Scientist: The surface this antibody Fv covers is a helical stretch and a neighbouring strand on a ferrous iron transporter FeoA-like domain-containing protein from Spirochaetia.

The target sequence is: MPLSFAQVGETRKVLSLQGDDMLKQHLLDLGFVAGQTVQIIGNSNQGLILSIKGVRLALNRGLAHRINVA

The starting binder is: VH: EVQLVESGGGLVQPGGSLRLSCATSGYTFSSYHIHWMRQAPGKGLEWVAGISPYYGYTSHNQRFMDRFTISVDKSTSTAYMQMNSLRAEDTAVYYCARLVHLRDEGSRSYTDVWGQGTLVTVSS VL: DIQMTQSPSSLSASVGDRVTITCRASQDISKRLNWYQQKPGKAPKLLIYYASSLQSGVPSRFSGSGSGTDYTLTISSLQPEDFATYYCQQRYGGLRTFGQGTKVEIK

Predicted complex (target, then binder):
């Protein structure tokens, strides 16, 4: 399912990425590789707040929708 | 010539706030990411945060929690870092730098041009 | 978090010496490692990216090598302008972590 549908407090596992090659490279560089776990920390009017491997990310809903999780 | 110039550093009391600016020129602003690093006096380098002007996402080192927030103004080709709840241990030179990302080899990513730095001193 | 350990913390060398600095990661970082040089009062300057690729304008006496957890910066013939502090930086995933630095001093 898209990461944008995950609820605050959940931990999800990355399955795949959608988008053009440049966007996929940026998401891979942020750590969104298959099998990587991501924690949903919160929501804001600027998007989804995530924690992944010591980094806190703020992704807008469009970007979060490009990340498929288990 | 690619240039990044930091400003907004200065002396501030503990608990105070500062807004740092990173004025850029000589390249297409939205084509590169902007990252902030810091270096306490006599200490090593530490990554603080990064922003993608094109994709609009931000990333932050979790050790700073939510005290530092970065943003951009595309119309002026300027990045900002808002620093709140400052502590004595935040005293450092703060650098902005342009991040290059090489598509062909996937995860290659480095800061190729740095500003001169701006000193933030949090009084004891 | 990925820990980066540089060795040595400092060294003294003469002009013309071969200098080797190592950086060890606490886990495999798949060559996602950069080397920076910093002189006092100046911003860091990129030397090497992706473990072994030389940045444009950097003298060929600088070289990088390594994979997995172990990485090396080599200066084949030290010059007077090479006395500086050197930092490795990992960027595996989104987090960026610098080593503590290696100060290269004149003997």
């Amino acid at each position: 399912m898209p990461l944008s549908f995950a609820q605050v407090g959940e931990t999800r596992k990355v399955l795949s990425l959608q988008g053009d090659d440049m966007l996929k490279q940026h998401l891979l560089d942020l750590g969104f590789v298959a099998g990587q776990t991501v924690q949903i920390i919160g929501n804001s009017n600027q998007g989804l707040i995530l924690s992944i491997k010591g980094v806190r990310l703020a992704l807008n809903r469009g970007l979060a929708h490009r990340i498929n999780v288990a | 010539e690619v240039q990044l110039v930091e400003s907004g550093g200065g002396l501030v009391q503990p608990g105070g706030s500062l807004r740092l600016s990173c004025a850029t020129s000589g390249y297409t602003f939205s084509s590169y990411h902007i990252h902030w690093m810091r270096q306490a006096p006599g200490k090593g380098l530490e990554w603080v945060a990064g922003i993608s002007p094109y994709y609009g996402y931000t990333s932050h080192n979790q050790r700073f929690m939510d005290r530092f927030t970065i943003s951009v103004d595309k119309s002026t080709s300027t990045a900002y870092m808002q620093m709140n709840s400052l502590r004595a241990e935040d005293t450092a030179v703060y650098y902005c730098a342009r991040l290059v990302h090489l598509r062909d080899e996937g995860s290659r990513s480095y800061t190729d041009v740095w500003g001169q730095g701006t000193l933030v001193t949090v009084s004891s | 978090d990925i820990q980066m350990t540089q060795s040595p913390s400092s060294l003294s060398a003469s002009v013309g010496d071969r200098v080797t600095i190592t950086c060890r990661a606490s886990q495999d970082i798949s060559k996602r490692l950069n080397w920076y040089q910093q002189k006092p009062g100046k911003a860091p300057k990129l030397l090497i990216y992706y473990a072994s690729s030389l940045q444009s304008g950097v003298p060929s006496r600088f070289s990088g090598s390594g994979s997995g957890t172990d990485y090396t910066l080599t200066i084949s013939s030290l010059q007077p302008e090479d006395f500086a502090t050197y930092y490795c930086q990992q960027r595996y995933g989104g987090l960026r972590t610098f080593g503590q630095g290696t100060k290269v001093e004149i003997k």

How do they meet?

Colleague: Every structure and binding effect here is inferred by computation, not observed. HC and LC mark the binder's heavy and light chains, each numbered sequentially, and residues without a chain label are the target's. HC Y55 and HC Y57 lie against the helix around H26, LC R91 pairs with D29, and the HC backbone hydrogen-bonds along the strand at R56 and A58.

Scientist: HC G106 grazes Q25 and D29. Is complex formation favoured or disfavoured by G to T at HC position 106?

Colleague: Neither; it is predicted to be unaffected, so the parent sequence stays. Threonine only brushes Q25, apparently adding too little to matter.

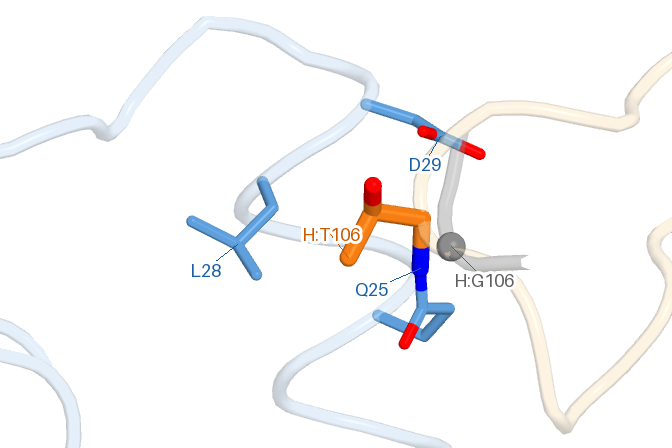
G to T at HC position 106, with the old residue gray, the new one orange and target Q25, L28 and D29 blue. The close-ups each come from a single predicted structure, whose polar contacts are dashed; some don't hold up in repeat predictions, and the text doesn't count them.

Scientist: LC R91 forms a salt bridge with D29, and LC L95 rests against V55. With R to G at LC position 91 and L to H at LC position 95, which binds more tightly, variant or parent sequence?

Colleague: The parent sequence, by a wide predicted margin. The variant cannot be placed reliably on the target. Losing a charge pair and a hydrophobic contact could explain that, though their effects cannot be separated.

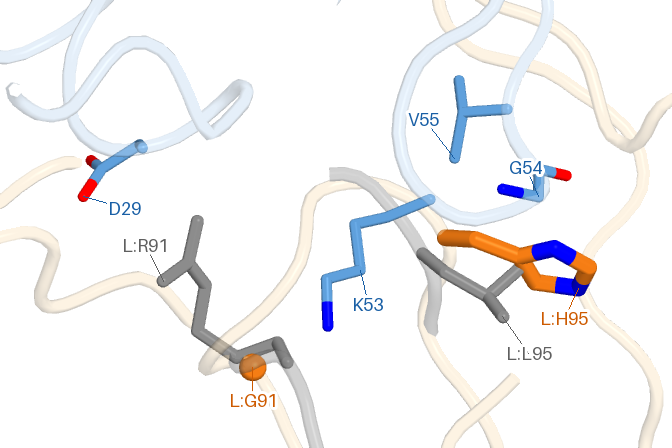
R to G at LC position 91 and L to H at LC position 95, overlaid on the earlier pose beside D29 and V55.

Scientist: HC L102 has no lasting contact, while HC G106 skims Q25 and D29. Would you expect L to M at HC position 102 with G to A at HC position 106 to help engagement?

Colleague: No, predicted engagement seems unaffected, and neither mutation is kept. Neither new side chain settles against the target, which probably explains the tolerance.

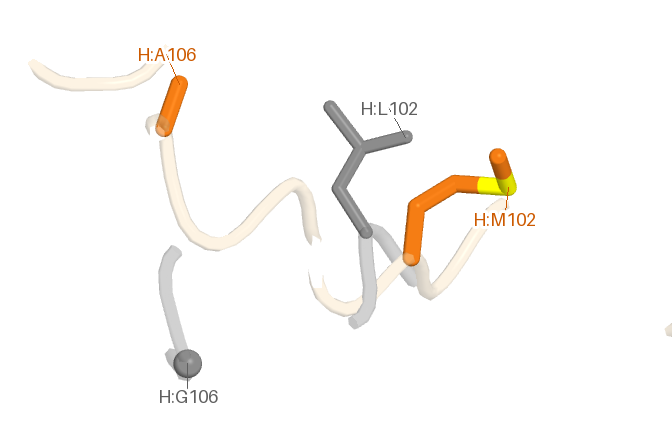
L to M at HC position 102 and G to A at HC position 106, with the old binder overlaid on the new pose.

Scientist: HC H101 lies against Q25, H26 and D29, hydrogen-bonding to the last, and HC D104 has no stable contact. Do H to F at HC position 101 and D to G at HC position 104 favour complex formation?

Colleague: They are predicted to favour it, and both enter the parent sequence. Phenylalanine covers the same residues without the hydrogen bond, while packing lapses between HC H33 and H26 and between HC Q62 and R56. A larger, nonpolar ring may suit the helix face, or removing a negative charge may suit this acidic region.

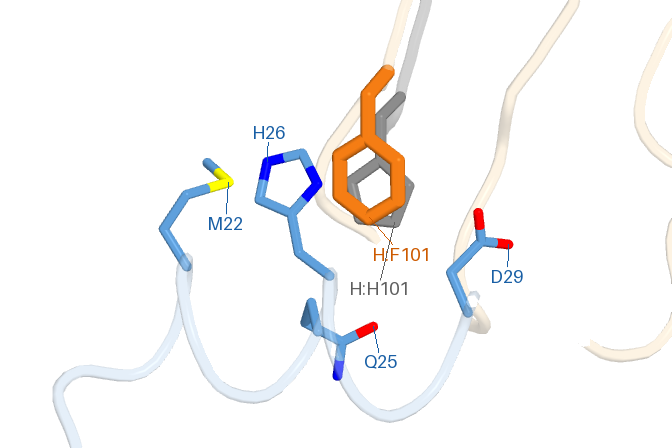
H to F at HC position 101, beside M22, Q25, H26 and D29.

Scientist: HC R103 now leans on M22. Compare R to I at HC position 103 with the parent sequence: which binds more tightly?

Colleague: The parent sequence is predicted to, by far. Isoleucine touches both M22 and Q25, and HC Q62 regains R56, so the contacts don't explain the drop. Charge may matter, since the arginine pairs with D21 in the starting design.

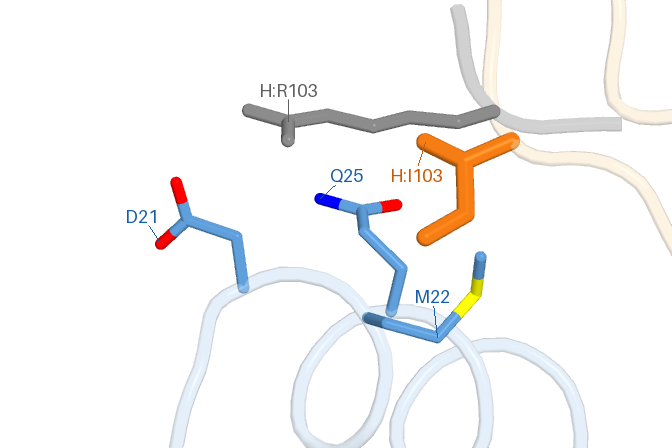
R to I at HC position 103, beside D21, M22 and Q25.

Scientist: LC Y92 just reaches K53. Would you expect Y to T at LC position 92 to help?

Colleague: No, modelled engagement is about the same, so the tyrosine stays. Threonine makes no persistent contact, though HC Q62 again meets R56. The glancing touch on K53 seems dispensable.

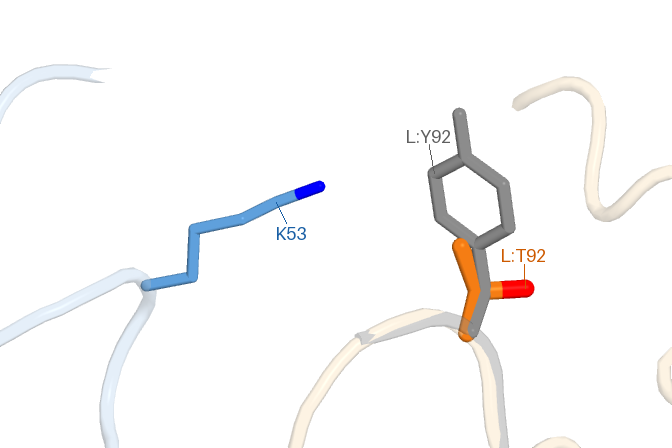
Y to T at LC position 92, near K53.

Scientist: LC L95 sits against V55. Is complex formation favoured or disfavoured by L to R at LC position 95?

Colleague: Strongly disfavoured, in the prediction. Arginine still meets V55 and hydrogen-bonds to the K53 backbone. HC Y55 gains bonds to D20 and L23, and HC H33 touches H26, but HC W47 leaves V55 and HC Q62 loses its bonds to S51 and G54. A long, charged side chain probably disturbs the fit around this hydrophobic spot.

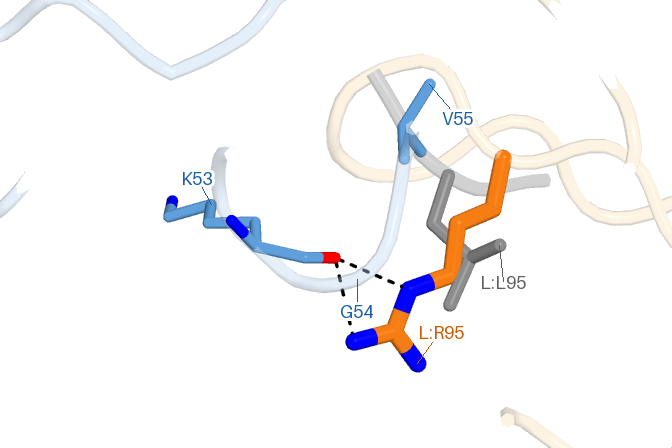
L to R at LC position 95, beside K53, G54 and V55.

Scientist: HC Y55 covers L23 and H26, with its backbone bonded to N60, while LC R96 has no regular partner. Given Y to I at HC position 55 and R to Y at LC position 96, does the variant or the parent sequence bind more tightly?

Colleague: The parent sequence, with far stronger predicted binding. No dependable arrangement emerges for the variant. Branched isoleucine may be a poor substitute for a flat ring against the helix, but the LC mutation could also be responsible.

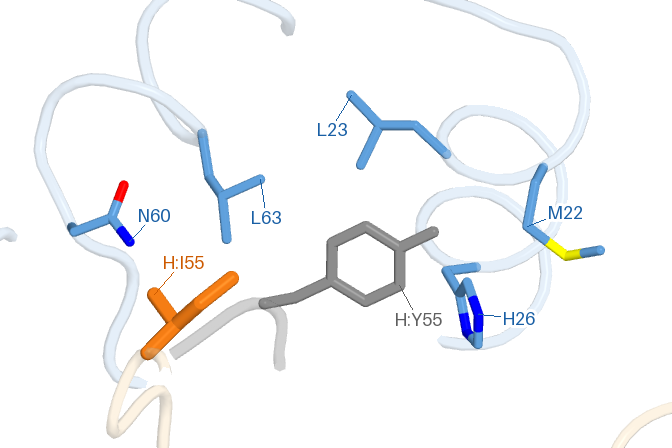
Y to I at HC position 55, overlaid on the earlier pose beside L23, H26 and N60.

Scientist: HC S107 hydrogen-bonds to D29, and LC G94 bonds to it backbone to backbone. Should S to T at HC position 107 with G to K at LC position 94 help engagement?

Colleague: No, they are expected to hinder it severely, and the variant's placement is uncertain. Glycine may allow a close backbone approach that lysine prevents, although threonine's extra methyl could also interfere.

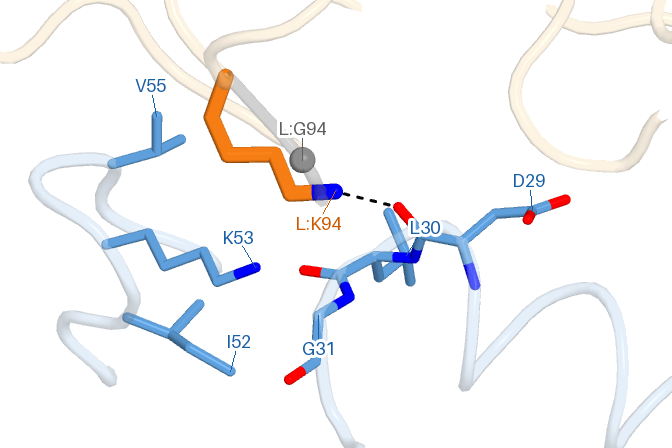
G to K at LC position 94, near D29, L30, G31 and V55.

Scientist: Take S to G at HC position 107, where serine bonds to D29, with R to K at LC position 96, where arginine holds no steady contact. Is complex formation favoured or disfavoured?

Colleague: Favoured, as computed, and this variant becomes the parent sequence. Lysine forms a salt bridge with D29 and hydrogen-bonds to its backbone, while glycine lightly touches Q25, L28 and D29. HC H33 gains packing and a hydrogen bond with H26, and HC Y55 reaches L63. Removing the serine may make room for lysine at the carboxylate, but neither mutation is tested alone.

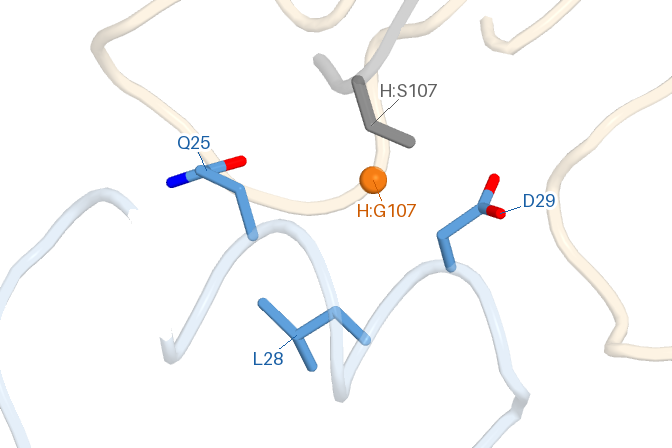
S to G at HC position 107, beside Q25, L28 and D29.

Scientist: HC Y55 now contacts L23, H26, N60 and L63, and LC G94 skirts D29, L30, G31 and V55. Compare Y to D at HC position 55 plus G to S at LC position 94 with the parent sequence: which binds more tightly?

Colleague: The parent sequence is predicted to bind much more tightly, and the variant finds no convincing position. Aspartate would put a charge against leucines, and serine may crowd a close approach, so either could be costly.

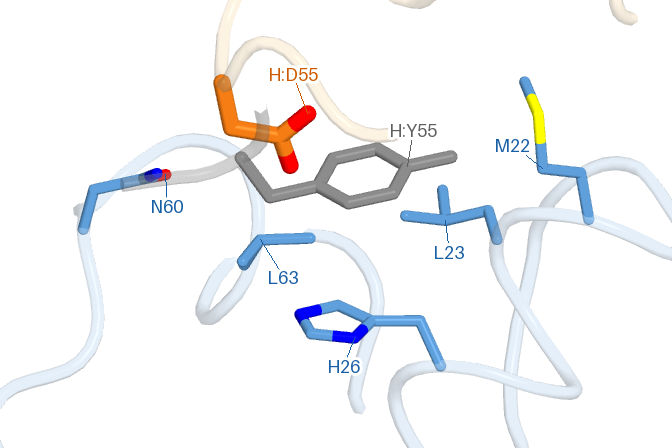
Y to D at HC position 55, beside L23, H26, N60 and L63.

Scientist: HC S109 hydrogen-bonds to D29, and LC K96 holds that residue's side chain and backbone. Would you expect S to N at HC position 109 with K to S at LC position 96 to help?

Colleague: No, they should greatly hinder modelled engagement. Neither replacement keeps a target contact. HC W47 loses V55 and HC Q62 loses its bonds to S51 and G54, while HC M65 meets I49 and R56. This suggests that the binder shifts when its hold on D29 loosens.

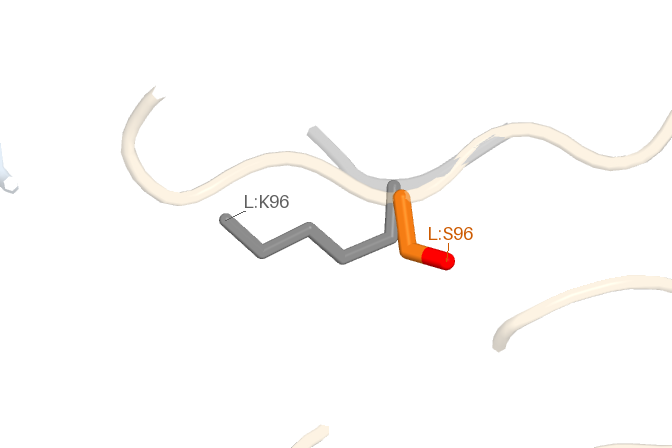
K to S at LC position 96, with the old binder overlaid on the new pose.

Scientist: HC S59 lightly touches L30, V55, R56 and L57, and LC L95 rests on V55. Do S to H at HC position 59 and L to D at LC position 95 favour or disfavour complex formation?

Colleague: They are predicted to disfavour it heavily. Histidine presses against L30 and L57, and LC K96 adds packing with D29, but aspartate scarcely reaches K53 and V55. A charge beside V55 is again a plausible cause, though histidine's bulk may contribute.

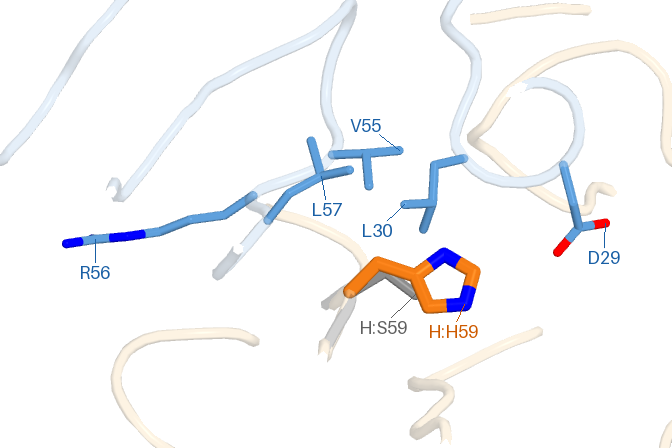
S to H at HC position 59, beside L30, V55, R56 and L57.

Scientist: Consider S to R at HC position 59, with those same light contacts, and K to H at LC position 96, where lysine pairs with D29. Which binds more tightly, variant or parent sequence?

Colleague: The parent sequence, by a large computed margin. The variant's pose is too uncertain to assign contacts. Arginine may not fit the mostly hydrophobic space, and histidine, shorter and usually neutral, is unlikely to replace lysine's salt bridge.

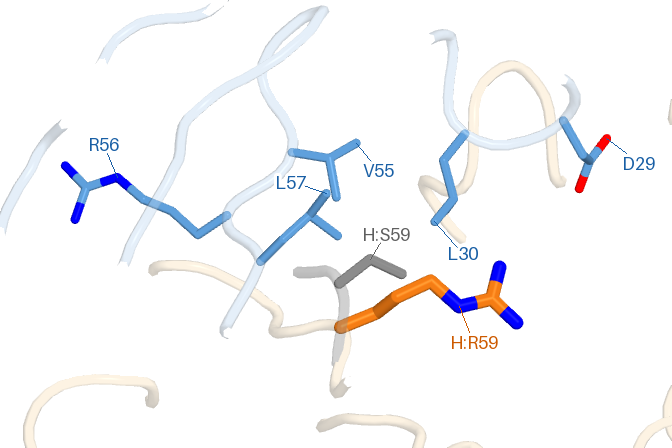
S to R at HC position 59, beside L30, V55, R56 and L57.

Scientist: HC G106 now brushes Q25 and L28, and LC K96 bonds to D29. Would G to M at HC position 106 with K to Y at LC position 96 help engagement?

Colleague: No, they are expected to hinder it. Methionine lies against Q25, and tyrosine touches D29 and hydrogen-bonds to its side chain and backbone. HC Q62 gains R56, but HC Y57 loses its packing with H26 and HC G104 its backbone bond to Q25. Neutral hydrogen bonds may not make up for the charge pair, or methionine may displace its loop.

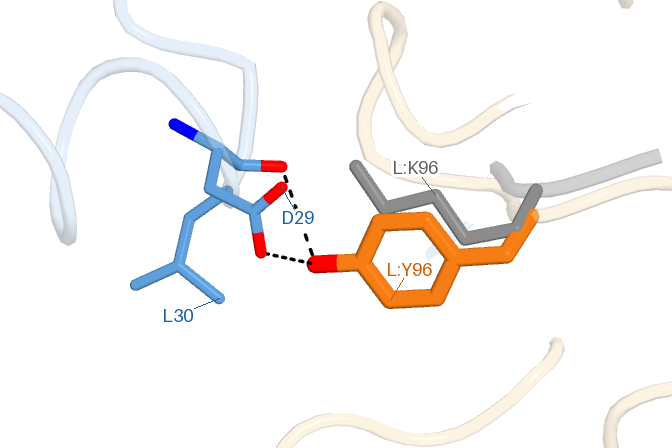
K to Y at LC position 96, beside D29 and L30.

Scientist: HC H33 lies against H26 and hydrogen-bonds to it. Is complex formation favoured or disfavoured by H to P at HC position 33?

Colleague: Favoured in the prediction, and the mutation is kept. Proline stays against H26 without the hydrogen bond. The contacts alone don't explain the gain, but its compact, rigid ring may steady the loop.

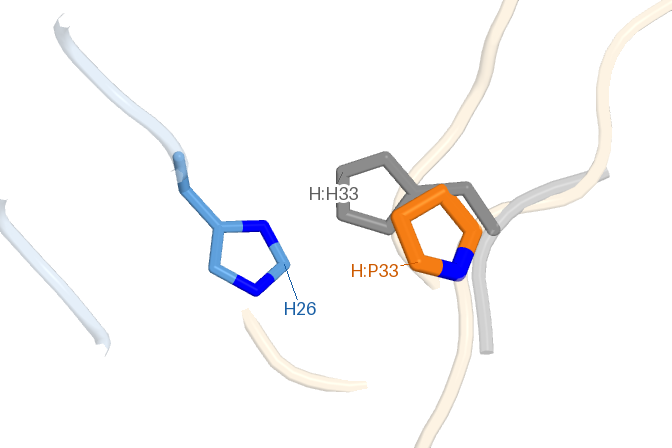
H to P at HC position 33, beside H26.

Scientist: Which design comes out best overall?

Colleague: The one carrying HC P33, HC F101, HC G104, HC G107 and LC K96. It is predicted to bind far better than the start, with a confidently modelled interface.

Its sequence is: VH: EVQLVESGGGLVQPGGSLRLSCATSGYTFSSYPIHWMRQAPGKGLEWVAGISPYYGYTSHNQRFMDRFTISVDKSTSTAYMQMNSLRAEDTAVYYCARLVFLRGEGGRSYTDVWGQGTLVTVSS VL: DIQMTQSPSSLSASVGDRVTITCRASQDISKRLNWYQQKPGKAPKLLIYYASSLQSGVPSRFSGSGSGTDYTLTISSLQPEDFATYYCQQRYGGLKTFGQGTKVEIK

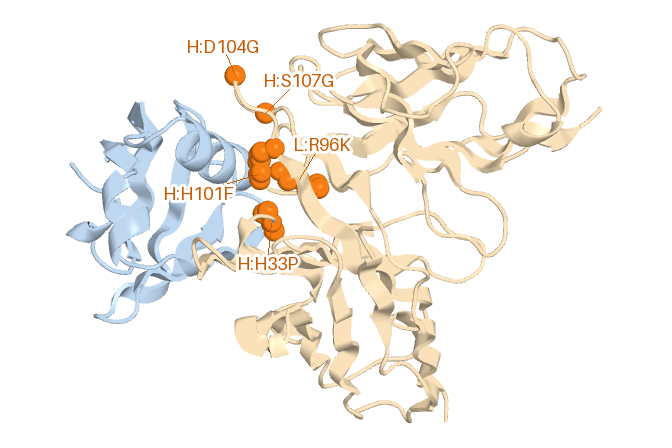
The final complex, with the target pale blue, the binder pale orange and side chains that differ from the start as orange spheres.

Scientist: So what does this target want from a binder?

Colleague: The predictions favour positive charge and hydrogen-bond donors around D29, supplied by LC R91, LC K96 and HC S109. They favour rings around H26: proline at HC position 33, phenylalanine at HC position 101, and tyrosines at HC positions 55 and 57, which also cover nearby leucines. HC G104 and HC G107 offer backbone bonds to Q25. Along the strand and its adjoining loop, HC T58, HC H60 and HC Q62 pair with the target's backbone, HC D66 forms a salt bridge with R56, and HC W47 and LC L95 give V55 hydrophobic cover.

The predictions argue most directly against arginine at LC position 95 and isoleucine in place of HC R103. Less certainly, because the mutations come in pairs, they discourage removing the charges around D29, losing the HC Y55 ring, or enlarging LC G94 or HC S59.